A tyrosine on a loop of the target, a DUF4268 domain-containing protein from Flavobacteriales, offers a broad aromatic face to a 94-residue minibinder. All structures and binding effects here are computed estimates, which only experiments could confirm.

Target: MFSKDEKKQFNSDFWNSFGLYMKKYNNRYGRLRWVNYRSNVKDIFFRLSMTPKEAIFSIEIQHNDDDIRELFYEQFLQLKTVLESSIGNDVVWEQVSFNQYDSPVSKISVHISDVSIYNKDDWKKTFQFYEKRMVGLHEFWEEFKEVFKQLED

Starting binder: GLSKKEKAILQLEMAVEDEHVQNPKLAQILLNLVKASKPGDTLKDILSKAVEAVKDDEDLKDFLAEDGEEDDEDIEDGLENYAGQFPAFTRLYQ

Structure prediction before any mutation:
């Protein structure tokens, strides 16, 4: 069993290694912050999560007003076919969900199970999982982000 | 009941103790700033202090800044994006 300090080191090493893994896209897209990817639309966030049990890519819609959050969720739904062609199969759509801190969100996510941040043999396939989602997301977002920007306010 | 400040502190304390939060050093910086914040402080006030807190840490600036730009506004935008994973923080300073 790993100590608390060892667990924190695994976490730091994992995200640093993923950042290095994604440097191969620098010539194509410039140096993007893939781990801290900015949507530039208020209350829309793109998240990567890695745990001892699973890896998750998610789009989180975090508007405090329920009606506004529903409006943005419905906009993603209108683009469902294009979004899913961009970020892959087995997408889970949750109009009503909660983040890990019990705040209400709408969430659109893809996950893989049976990977652990504490098993370095799982890291490469997890990087490949994130890579497919983040590259597809970037292409989708560059094409459609203005639609979401126009919904602000 | 918990105030908005207490909710933000609770959320950030959970993040600092979370072995899987991205960049726990930034979570700690935000926690310290929320604890020290005063009534009337704005999001801009807190983010400006966060920019000062990270200015001499090249690894944190690399995490926060887009390629080609490392000015205070670019770092501030990265901090705001990072802090968005903590909705209680964002709502405290809306």

That tyrosine is the target's Y101. Every replacement is made in the binder, starting from the running best.

## Step 1: position 10

Q: What does L10A do in helix 1?

A: It is predicted to stabilize the complex and becomes the running best. Neither side chain steadily touches the target, but binder Q11 and D18 gain hydrogen bonds to target Y101. The smaller residue may help the helix settle.

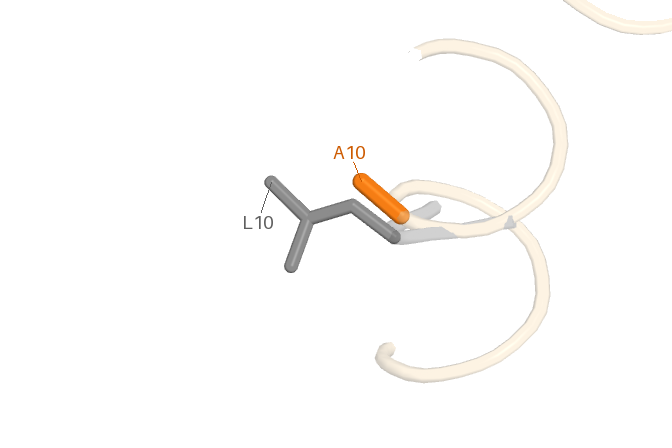
L10A, with no target residue close enough to draw; close-ups show old side chains gray, new ones orange and target residues blue. Only one of the repeated predictions is pictured each time, with dashes for its possible hydrogen bonds; a bond that most other predictions lack is treated as absent in the text.

## Step 2: positions 11 and 84

Q: How does Q11M/G84L, in helices 1 and 5, fare?

A: This design is expected to be a weaker binder. Methionine still lies against target Y101 but cannot make glutamine's hydrogen bonds to that residue's backbone and to S103. Leucine meets target F45, which glycine only grazed. Either replacement could be responsible.

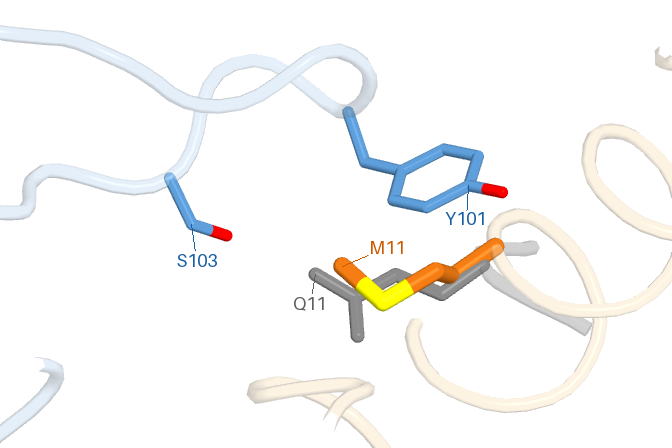
Q11M with target Y101 and S103.

## Step 3: positions 17 and 67

Q: What follows from E17G/D67E?

A: Predicted stability hardly moves. Helix 1 loses its salt bridge to target K4, while loop residue 67 trades hydrogen bonds with the target R31 backbone for salt bridges to K23 and R31. Loss and gain may cancel.

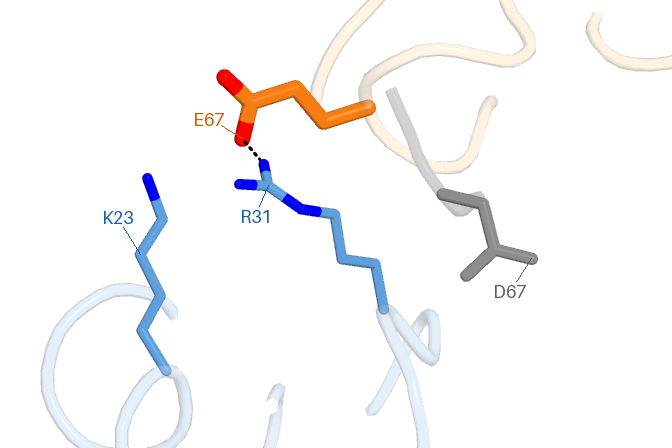
D67E with target K23 and R31, the old binder laid onto the new pose.

## Step 4: position 65

Q: Does the loop replacement A65K matter?

A: Binding is expected to stay about the same. Lysine, like alanine, only brushes target R33, so its charge probably has little to act on.

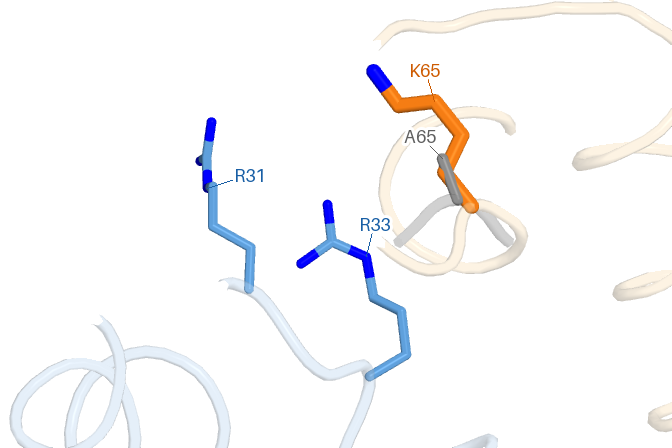
A65K with target R31 and R33.

## Step 5: positions 81 and 82

Q: What about N81D/Y82F in helix 5?

A: The pair is predicted to destabilize the complex greatly. N81 hydrogen-bonded to the target's N36 side chain and the backbones of N36 and Y37. Aspartate loses these bonds, though it gains a salt bridge to target R47. It cannot donate to backbone carbonyls, which makes it a likelier cause than the marginal residue 82, but neither is tested alone.

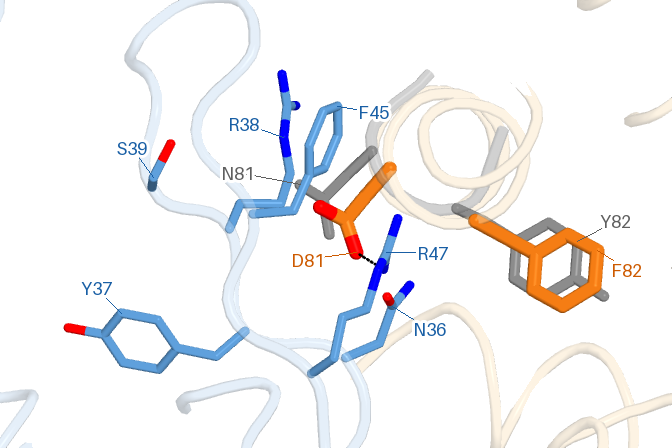
N81D/Y82F with target N36, Y37, R38 and R47.

## Step 6: positions 20 and 66

Q: Where does H20D/E66D, in two loops, lead?

A: A weaker binder is expected. H20 rested on target T51, P52 and I117 and hydrogen-bonded to Y118; aspartate keeps only T51. D66 turns a contact with target R33 into a salt bridge. A charge may suit the partly nonpolar patch around residue 20 poorly.

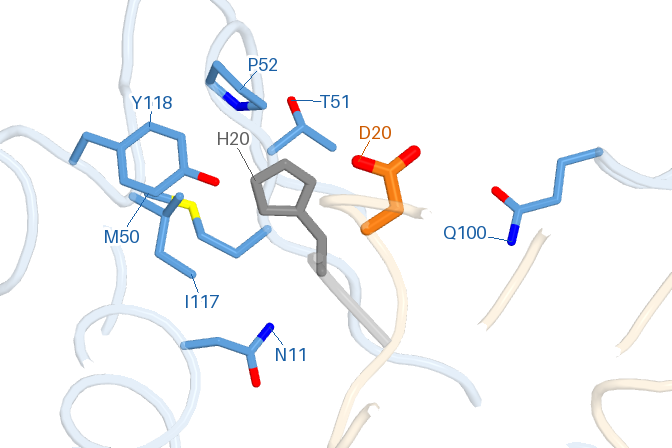
H20D with target T51, P52, I117 and Y118.

## Step 7: positions 82 and 91

Q: And Y82S/R91K, in helices 5 and 6?

A: Together they are predicted to destabilize the complex. Serine gains a hydrogen bond to target N36, but lysine gives up arginine's bonds to target N64 and the Q62 backbone, lying against S103 instead. Arginine's branched tip may bridge these partners better, though the two effects are not separated.

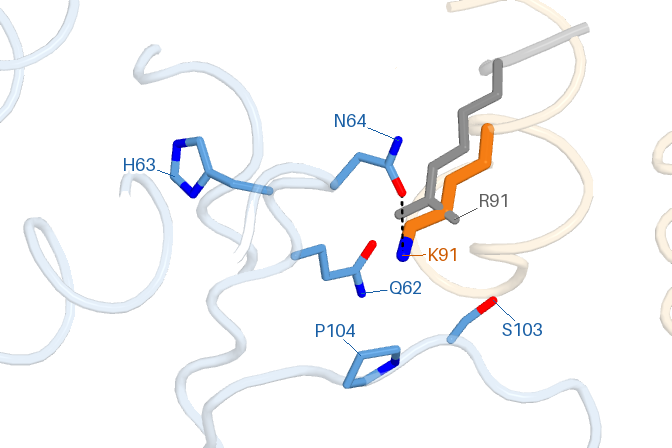
R91K with target Q62, N64 and S103.

## Step 8: position 84

Q: What does G84L do alone?

A: The design is expected to be a much weaker binder. Leucine again reaches target F45, while binder Q11 loses its hydrogen bonds and A15 leaves target Y101. Added bulk may shift the whole binder. G84L could therefore account for step 2 without any harm from Q11M.

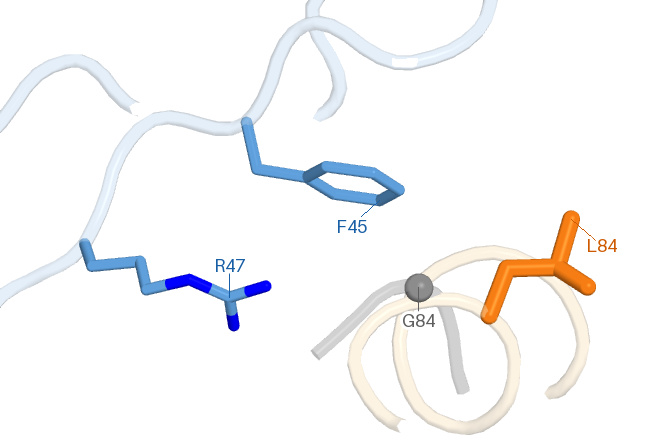
G84L with target F45 and R47.

## Step 9: position 17

Q: How does helix 1 respond to E17Q?

A: Predicted binding is essentially unchanged. The salt bridge to target K4 becomes a hydrogen bond, suggesting that the charge is dispensable.

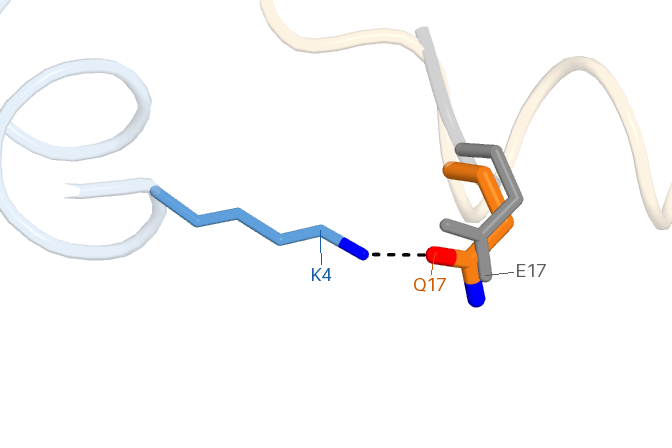
E17Q with target K4.

## Step 10: position 64

Q: What comes of L64A in helix 4?

A: The complex is predicted to be about as stable as before. Leucine only skimmed target R33 and N36, so probably little is lost, and alanine's backbone hydrogen-bonds to R33.

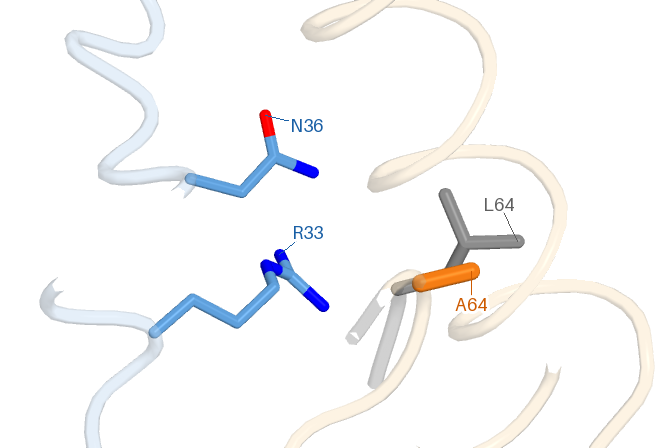
L64A with target R33 and N36.

## Step 11: position 85

Q: What is the effect of Q85R in helix 5?

A: It yields what is expected to be a stronger binder, and joins L10A in the running best. Arginine keeps the backbone hydrogen bond to target N99, adds bonds to N36 and the V35 backbone, and lies along R47. Its reach and extra donors seem to outweigh the positive charge of target R47 nearby.

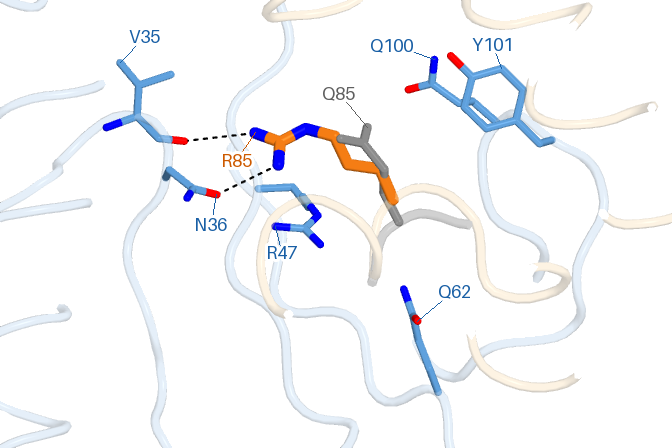
Q85R with target V35, N36 and R47.

## Step 12: position 84

Q: How does the aromatic replacement G84Y fare?

A: It is predicted to destabilize the complex severely. Tyrosine contacts target F45, but glycine's backbone hydrogen bond to target Q62 goes, and helix 1 loses contacts with target Y101. As with leucine, there seems to be too little room.

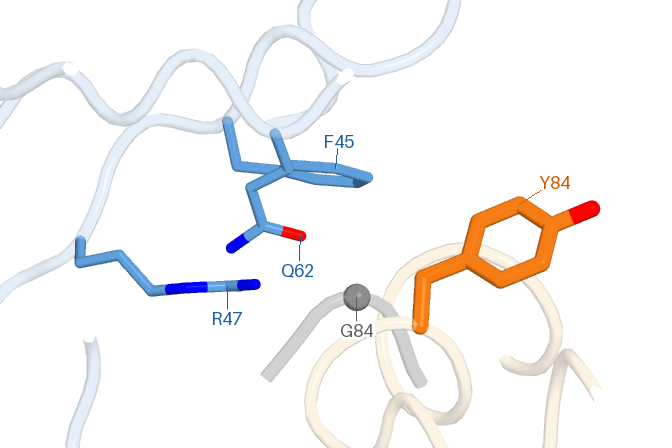
G84Y with target F45, R47 and Q62.

## Step 13: positions 14 and 22

Q: What happens with M14R/Q22P, in helix 1 and the following loop?

A: The pair is predicted to stabilize the complex, and both enter the running best. Arginine keeps methionine's contact with target Y101, adding a salt bridge to D102 and a hydrogen bond to the Q100 backbone. Proline loses glutamine's bond to the target L48 backbone but stays against W15 and V35, perhaps stiffening the loop. Neither can take sole credit.

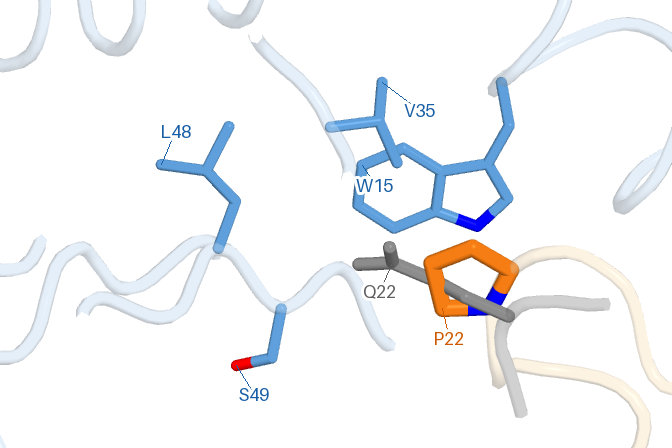
Q22P with target W15, V35 and L48.

## Step 14: position 20

Q: What does H20N do to this loop?

A: Little change in binding is expected. Asparagine loses target P52 but retains the I117 contact and hydrogen bonds to W15 and Y118. Compared with aspartate in step 6, a neutral polar residue seems better suited.

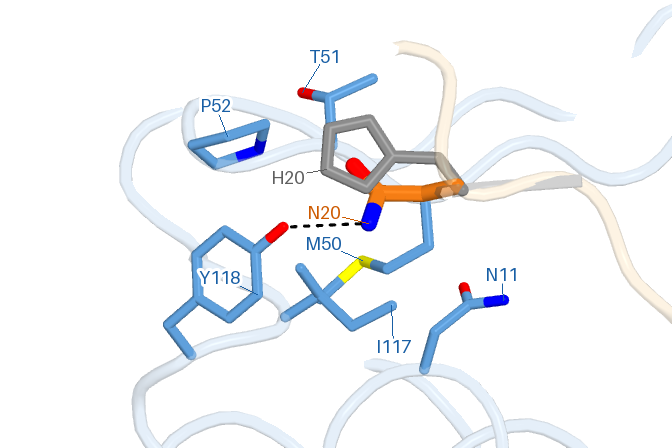
H20N with target P52, I117 and Y118.

## Step 15: position 21

Q: Next door, what about V21F?

A: This variant is expected to be a weaker binder. Both residues hydrogen-bond to target N11 through their backbone. Binder Q11 and R14 lose hydrogen bonds, but that also happens in step 14 without penalty, so the contacts leave the result unexplained.

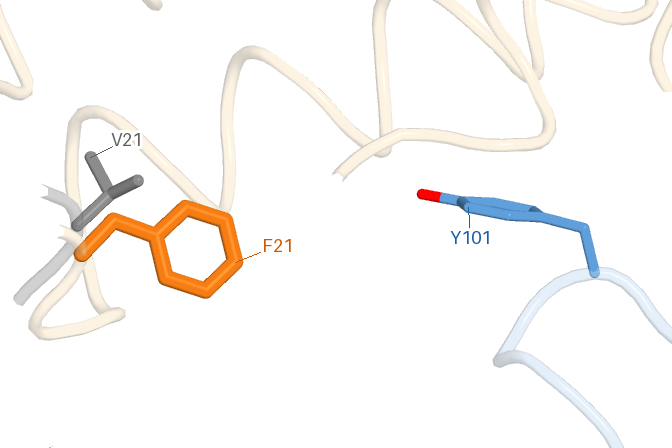
V21F with target Y101.

## Step 16: position 22

Q: How does P22S compare?

A: The complex is predicted to be strongly destabilized. Serine still touches target W15 but loses V35, which both glutamine and proline reached. Covering the two nonpolar residues together probably matters.

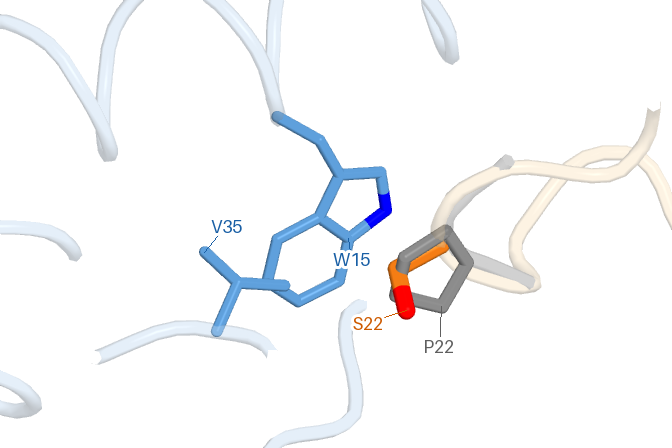
P22S with target W15 and V35.

## Step 17: position 94

Q: What does Q94H do at the binder's C terminus?

A: Predicted stability stays roughly level. Histidine rests on target N64, which glutamine scarcely reached, while binder Q11 and R14 lose hydrogen bonds, with no clear net effect.

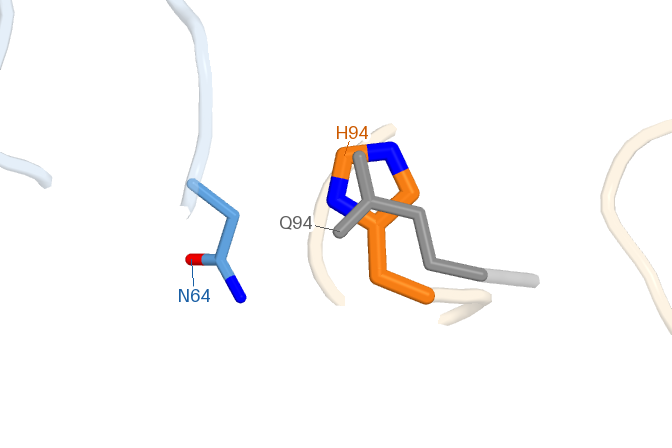
Q94H with target N64.

## What the target wants

The best design carries L10A/M14R/Q22P/Q85R. It is expected to be a much stronger binder than the start, with a confidently modelled interface.

Final binder: GLSKKEKAIAQLERAVEDEHVPNPKLAQILLNLVKASKPGDTLKDILSKAVEAVKDDEDLKDFLAEDGEEDDEDIEDGLENYAGRFPAFTRLYQ

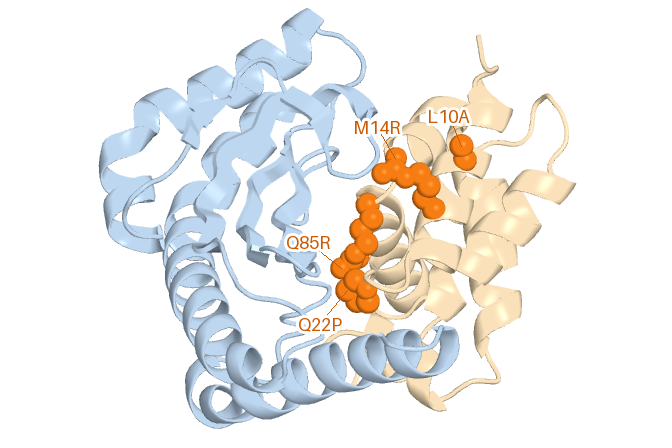
The final complex, target pale blue and binder pale orange, with side chains that differ from the start as orange spheres.

The predictions favor a helix 1 that lies across target Y101 using positions 11, 14 and 15, with alanine at 10 and an arginine at 14 that reaches target D102. In the following loop, they favor a neutral polar residue at 20, valine over phenylalanine at 21, and a residue such as proline at 22 that covers target W15 and V35.

In helices 5 and 6, they favor glycine at 84 and hydrogen-bond donors around it: R85 and probably N81 for the target's V35 to Y37 loop, and probably R91 for the target's Q62 backbone. Positions 17, 64, 65, 67 and 94 appear tolerant. The clearest things to avoid are bulk at 84 and serine at 22. Aspartate at 20 or 81 and lysine at 91 also look unfavorable, though each is seen only alongside another replacement.